# Editing a minibinder against a RelE/ParE family toxin

The target is a bacterial toxin of the RelE/ParE family, from a type II toxin-antitoxin system. Its binding site spans a strand, neighbouring helices and the C-terminal tail, mixing hydrophobic side chains with many lysines and arginines.

Target sequence: MADRRPNYKVLPLPIVQKWATKKLSTAQLREGIKLVRQLRFYPAVPDLKIERCGDGLKIDIEHSSIGQQGWLRAVFCVDEKSKTIYVVHLFWKKTNAILVADRVLADQRISALKHALTRGQKPWR

Starting binder sequence: MSELYEYMWAFFEELRDNFSPEDVEDYVRAFFSVYAKDNPGKKEFLRRLFRRFLREIRKEGSSKA

Here is the predicted structure of the unmutated complex.
Amino acid sequence: MADRRPNYKVLPLPIVQKWATKKLSTAQLREGIKLVRQLRFYPAVPDLKIERCGDGLKIDIEHSSIGQQGWLRAVFCVDEKSKTIYVVHLFWKKTNAILVADRVLADQRISALKHALTRGQKPWR
Amino acid sequence: MSELYEYMWAFFEELRDNFSPEDVEDYVRAFFSVYAKDNPGKKEFLRRLFRRFLREIRKEGSSKA
């Protein structure tokens, strides 16, 4: 319950946000907003289990509050220069291990994002 | 349907709390492009909707200048 000053801005890439708006219920989307707001305090987020995932980081999101059976997994990376956390991939968790296709897609998006940032371009394309 | 529409407005308003007006406009355009690509039969409708979003973003941003 302690109030804290946020360290980061959090932004899902447009393609991730589109996937979310097309695949998730409104209740699931509201849970996603709560997660996004918690990540603003990265790395001081003790209620979130953050693990490495290729070139990025991942968290698991349980949707128990909406009755949906299953977990979502989000992959993100941190840009210290802009103090922005970019969510690069969001998908349904099927196993504890990350499927190769999901890791590869996330790493590809991180690579493209970093390339855009190096060139002074907006990374949310 | 209307709940999803209201969510999109709330999300874009949330972006305004954290990003410059220029960055919000760029993001909204990028999102519209990705969304319209998947919904080609609604492209004209979505274009008008997103132009309305952009006008509201610009109006409030300019009032801060």
């Amino acid at each position: 319950m302690a109030d804290r000053r946020p360290n980061y801005k959090v932004l899902p890439l447009p393609i991730v946000q589109k996937w979310a708006t097309k695949k998730l219920s409104t209740a699931q989307l509201r849970e996603g907003i709560k997660l996004v707001r918690q990540l603003r305090f990265y790395p001081a987020v003790p209620d979130l289990k953050i693990e490495r995932c290729g070139d990025g980081l991942k968290i698991d999101i349980e949707h128990s509050s909406i009755g949906q059976q299953g977990w979502l997994r989000a992959v993100f990376c941190v840009d210290e220069k802009s103090k922005t956390i970019y969510v690069v991939h969001l998908f349904w968790k099927k196993t504890n291990a990350i499927l190769v296709a999901d890791r590869v897609l996330a790493d590809q998006r991180i690579s493209a994002l970093k390339h855009a940032l190096t060139r002074g371009q907006k990374p949310w394309r | 349907m209307s709940e999803l529409y209201e969510y999109m407005w709330a999300f874009f308003e949330e972006l305004r709390d954290n990003f410059s007006p220029e960055d919000v406009e760029d993001y909204v355009r990028a999102f519209f492009s990705v969304y319209a690509k998947d919904n080609p039969g609604k492209k004209e409708f979505l274009r008008r909707l997103f132009r309305r979003f952009l006008r509201e973003i610009r109006k409030e941003g300019s009032s801060k200048a």

The 65-residue binder meets the site with its first two helices. Every structure and binding outcome here is a computed prediction, not a measurement. Each step edits the baseline, the best design so far, and edited positions always belong to the binder.

## Step 1: F to V at position 31

Grafting V31 onto the baseline leaves its predicted grip about unchanged. In helix 2, F31 lies against target Q17 and K18, whereas the smaller valine meets P14. Binder Y35 gains a hydrogen bond to target T21, perhaps compensating. F31 stays.

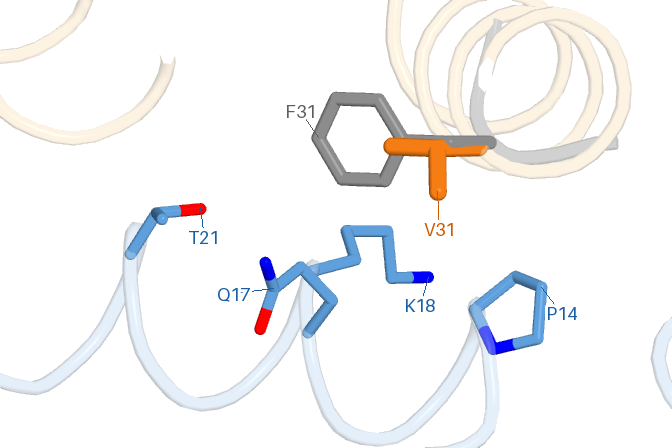
F to V at position 31 near target P14, Q17, K18 and T21, with the old side chain gray, the new one orange and target residues blue. Dashes in these pictures mark polar contacts in a single prediction; the discussion ignores those that don't recur across predictions.

## Step 2: N to Q at position 39

With Q39 in place, the target is predicted to be engaged about as well as before. Either amide only grazes target K22 from this loop position, so N39 remains.

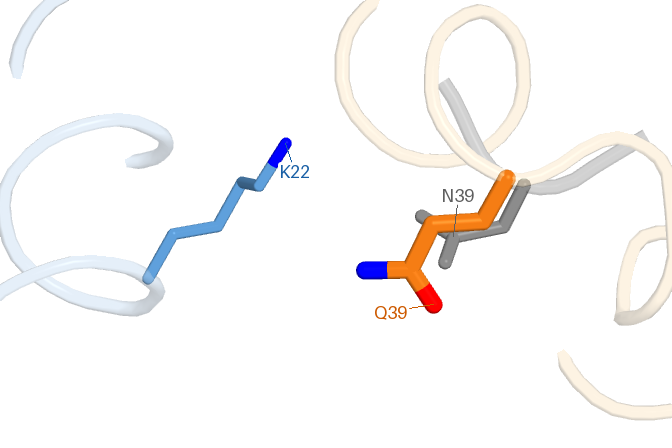
N to Q at position 39 beside target K22.

## Step 3: N to Q at position 18

The prediction for Q18 is an improvement. In helix 1, N18 rests on target K9. Glutamine keeps that contact, reaches R40 and hydrogen-bonds to the backbone of V10. Its extra methylene probably brings the amide within range of the strand. Q18 joins the baseline.

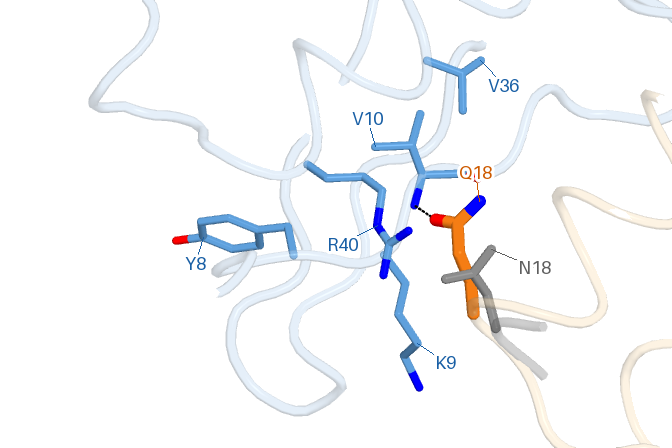
N to Q at position 18 near target K9, V10 and R40.

## Step 4: Y to G at position 27

For the G27 variant, predicted binding shows a large loss. Y27, in helix 2, nestles against target L11, P14 and W124 and hydrogen-bonds to the P12 backbone. Glycine removes the ring and can destabilize a helix, which may explain why the variant cannot be reliably placed on the target. Y27 stays.

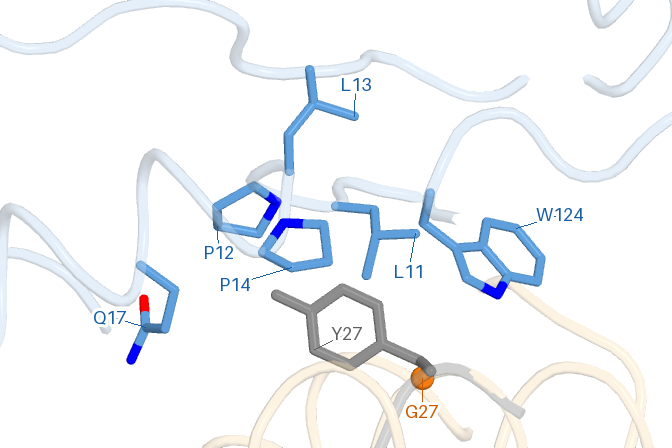
Y to G at position 27, laid onto the earlier design's pose, near target L11, P12, P14 and W124.

## Step 5: A to D at position 10

Introducing D10 makes little difference to the modelled grip. A10, in helix 1, just brushes target I33, while aspartate forms a salt bridge with R30. The cost of shedding water may offset the charge pairing. The edit is dropped.

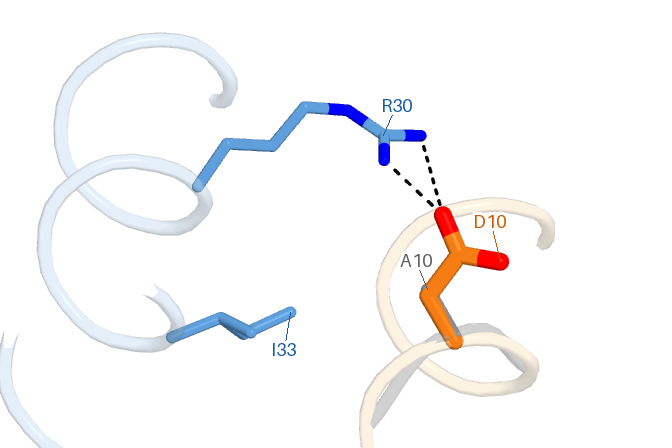
A to D at position 10 near target R30 and I33.

## Step 6: Y to W at position 7, D to V at position 26, Y to L at position 35

With W7, V26 and L35 together, predicted engagement is worse than the baseline's. W7 trades tyrosine's hydrogen bond to target Q17 for one to the L29 backbone. V26 still touches target W124 but loses aspartate's hydrogen bond to it and the salt bridge with R125. L35 hardly reaches target K18, where tyrosine rested. Any of these could contribute, and none is kept.

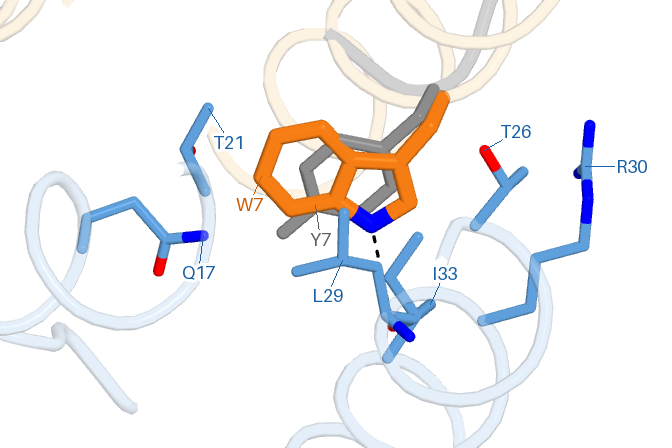
Y to W at position 7 near target Q17, T21, L29, R30 and I33.

## Step 7: Y to H at position 27

The prediction for H27 is a large improvement. Like tyrosine, histidine contacts target L11, P14 and W124 and hydrogen-bonds to the P12 backbone, so the local contacts do not explain the gain. Elsewhere, binder Y7 exchanges its hydrogen bond to target Q17 for one to the L24 backbone. The smaller ring may let the whole binder settle differently. H27 is carried forward.

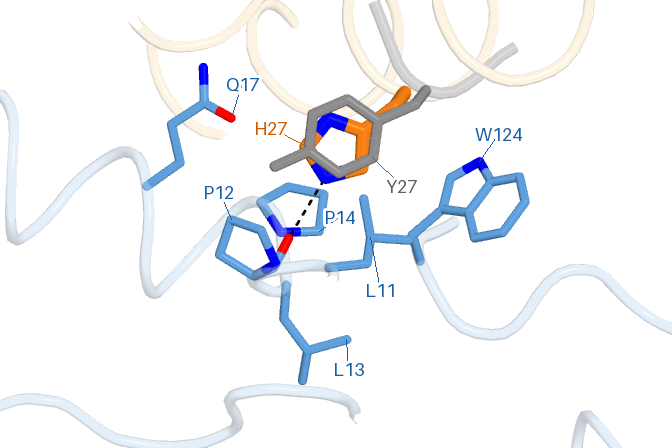
Y to H at position 27 near target L11, P12, P14 and W124.

## Step 8: L to A at position 4, A to L at position 10, F to V at position 31

For A4, L10 and V31 combined, predicted binding falls below the baseline. Position 4 skims target T21 either way. L10 adds packing with target T26, L29 and R30, while V31 swaps K18 for P14. The salt bridges from binder E13 to target R30 and binder D38 to target K22 disappear. No single edit can be blamed, and all are dropped.

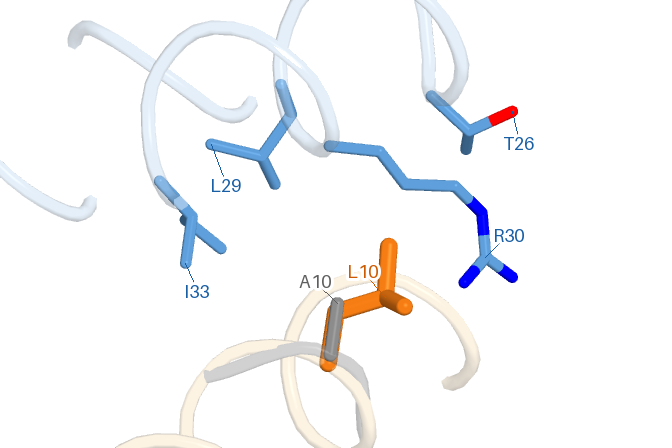
A to L at position 10 near target T26, L29, R30 and I33.

## Step 9: L to Q at position 15

Grafting Q15 onto the baseline greatly loosens its predicted grip. L15, in helix 1, sits against target L11, but glutamine makes only glancing contact with V10 and L11. Binder Y7 also loses its hold on target L24 and S25. A polar amide probably suits this hydrophobic spot poorly. L15 stays.

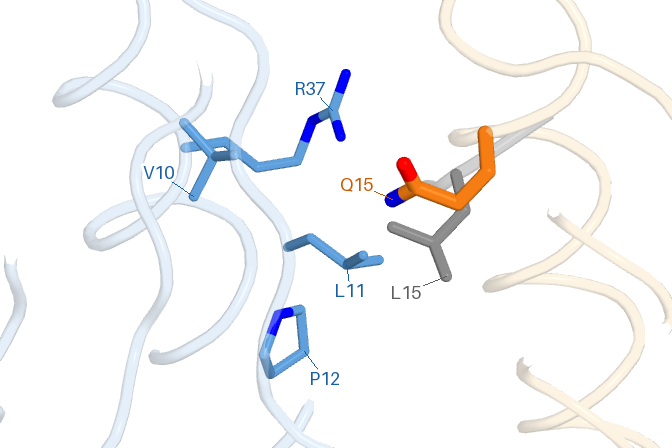
L to Q at position 15 near target V10, L11 and P12.

## Step 10: E to Q at position 14

With Q14, modelled engagement roughly matches the baseline. Both helix 1 side chains touch target I33. Hydrogen bonds replace the salt bridge to target R37, and binder D17 takes over the charge pairing, which may explain the tolerance. E14 is retained.

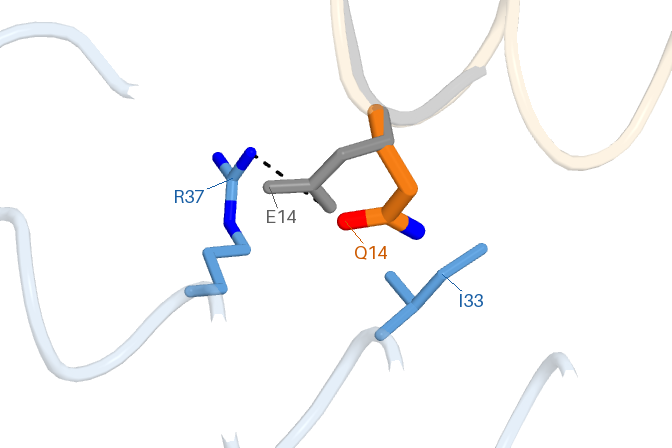
E to Q at position 14 beside target I33 and R37.

## Step 11: F to L at position 11, H to Y at position 27, Y to R at position 35

Together, L11, Y27 and R35 bring a large predicted setback. Binder L11 keeps target Q17 but trades P12 and L29 for I33. R35 moves from target K22 to K18 and hydrogen-bonds to T21, placing positive charge near lysines. Y27 reverses step 7, and binder Y7 again leaves target L24. That reversal is a plausible cause, though it is not isolated here. The baseline stands.

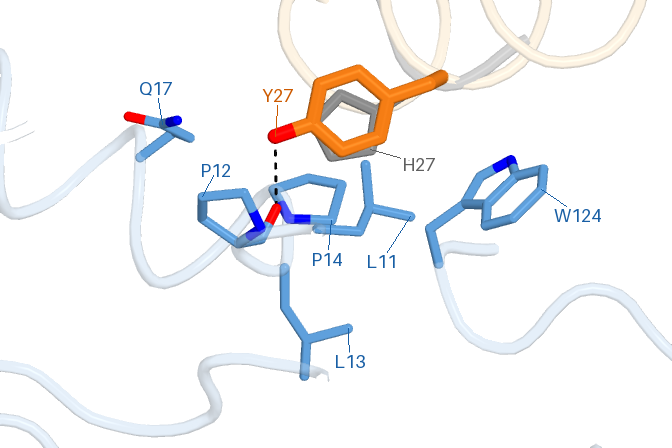
H to Y at position 27 near target L11, P12, P14 and W124.

## Step 12: F to E at position 11

For the E11 variant, computed binding is far below the baseline. F11, in helix 1, covers target P12, Q17 and L29. Glutamate loses P12 and finds no salt bridge, so an unpaired charge in a largely nonpolar patch is the likely problem. F11 stays.

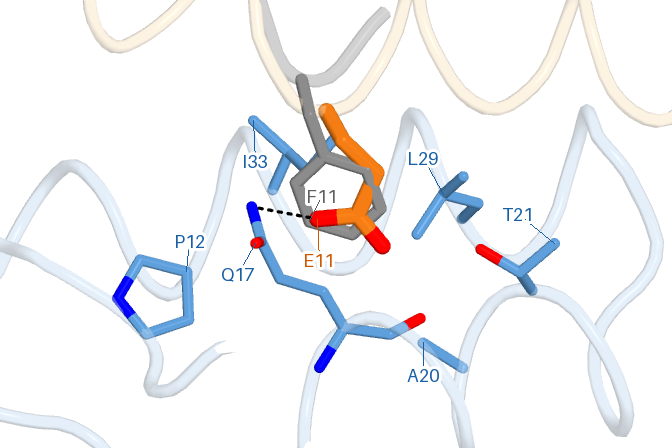
F to E at position 11 near target P12, Q17 and L29.

## Step 13: Y to K at position 7, A to L at position 10, A to S at position 30

Adding K7, L10 and S30 improves the predicted grip. K7 keeps tyrosine's hydrogen bond to the target L24 backbone and exchanges the one to T26 for one to T21; lysine's flexible amine suits backbone carbonyls. L10 leans on target L29 and R30, which alanine scarcely reached. S30 retains target P14 but loses W124. Binder E6 replaces E13 in pairing with target R30. Credit belongs to the combination, especially since L10 also appeared in step 8. All three enter the baseline.

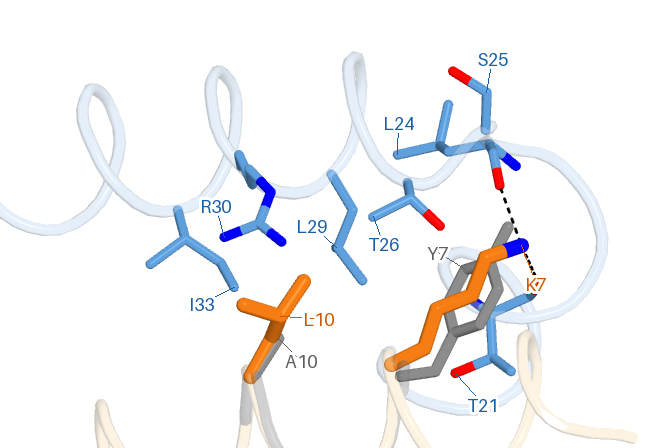
Y to K at position 7 and A to L at position 10 near target T21, L24, S25, L29 and R30.

## Step 14: E to Q at position 3

With Q3, the target is predicted to be held about equally well. Near the start of helix 1, E3 lightly touches target S25 and T26, and glutamine only T26. Charge seems unimportant at this edge, and E3 remains.

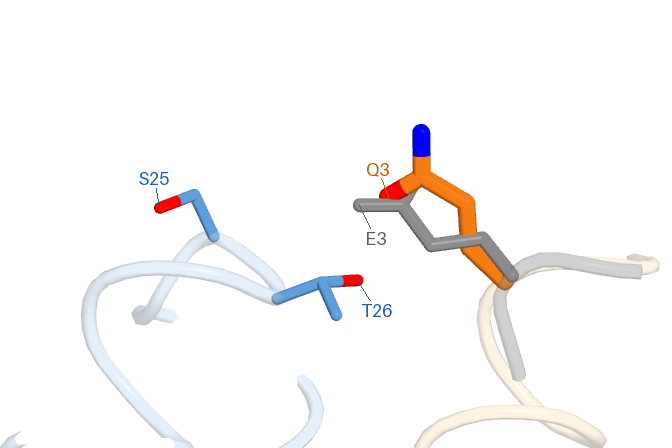
E to Q at position 3 near target S25 and T26.

## Step 15: F to V at position 11

The prediction for V11 is a neutral change. Valine keeps target Q17 but gives up P12 and L29. Compared with glutamate in step 12, this suggests that nonpolar character matters more than size, although the baseline has since changed. F11 is retained.

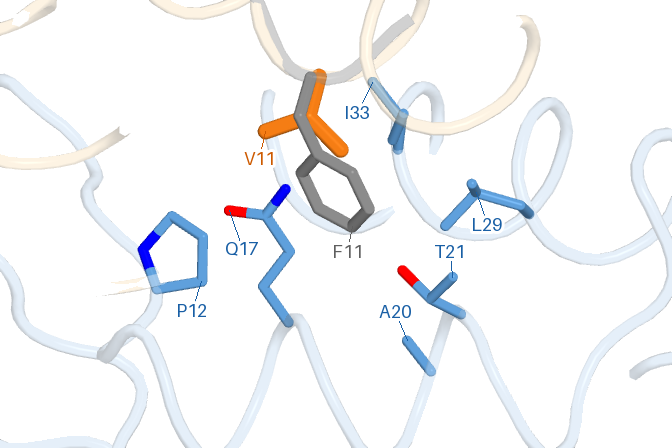
F to V at position 11 near target P12, Q17 and L29.

## Step 16: E to F at position 6, F to Y at position 11, F to Y at position 31

For F6, Y11 and Y31 together, predicted binding drops sharply. F6 touches target T26 and R30 but cannot form glutamate's salt bridge. Y11 hydrogen-bonds to the target P12 backbone and loses L29, while Y31 hydrogen-bonds to target T21. The new bonds may not repay the burial of hydroxyls and the lost charge pair, but these effects cannot be separated. None is kept.

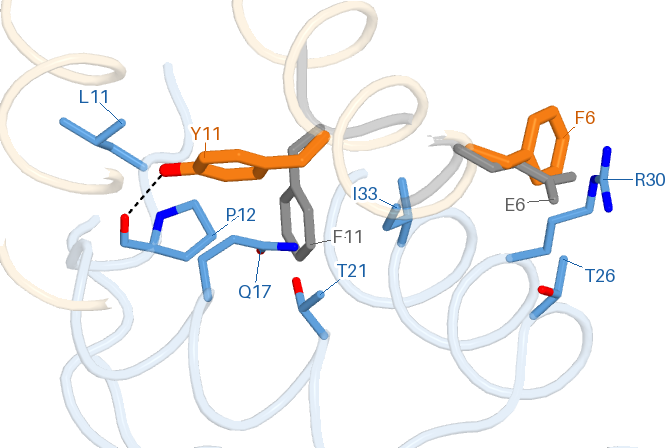
F to Y at position 11 and E to F at position 6 near target P12, Q17, T26 and R30.

## Step 17: M to L at position 8

Introducing L8 leaves the expected grip essentially unchanged. M8, in helix 1, has no consistent target contact, and the similarly nonpolar leucine only brushes target Q17. M8 stays.

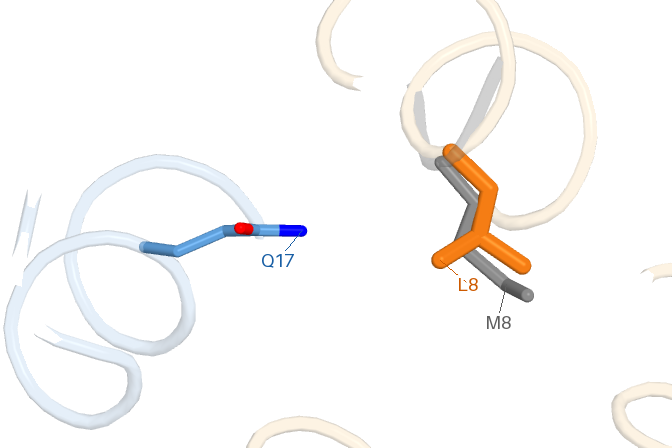
M to L at position 8 near target Q17.

## The resulting design

The best design comes from step 13 and carries K7, L10, Q18, H27 and S30. It is predicted to bind far better than the start, with a confidently modelled interface.

Final binder sequence: MSELYEKMWLFFEELRDQFSPEDVEDHVRSFFSVYAKDNPGKKEFLRRLFRRFLREIRKEGSSKA

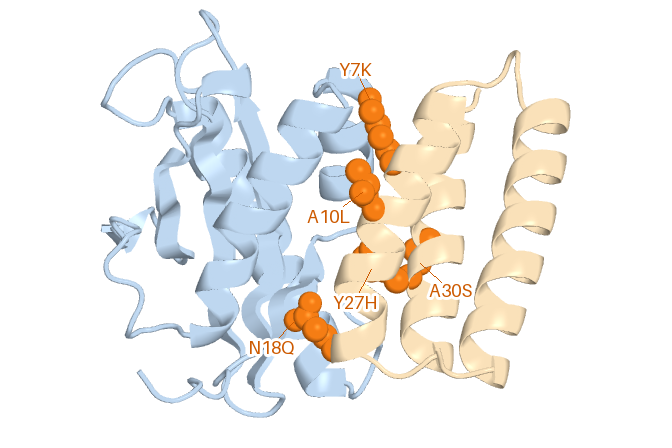
The final complex, with the target pale blue, the binder pale orange and side chains that differ from the start as orange spheres.

## What this target wants from a binder

The predictions favor histidine at binder position 27, against target L11, P14 and W124, and glutamine at 18, reaching the V10 backbone. They favor nonpolar side chains at 11 and 15, beside target P12 and L11, with valine tolerated at 11. K7, L10 and S30 are favored as a set.

Around this core, binder E6, E14, D23, D26 and D38 pair with target lysines and arginines, although E14 can become glutamine at little predicted cost. Binder F19, F31, V34 and Y35 supply further packing. Positions 3, 8 and 39 tolerate the conservative edits tried.

The predictions argue against glycine at 27, glutamate at 11 and glutamine at 15. An added salt bridge or hydrogen bond does not by itself ensure better predicted binding.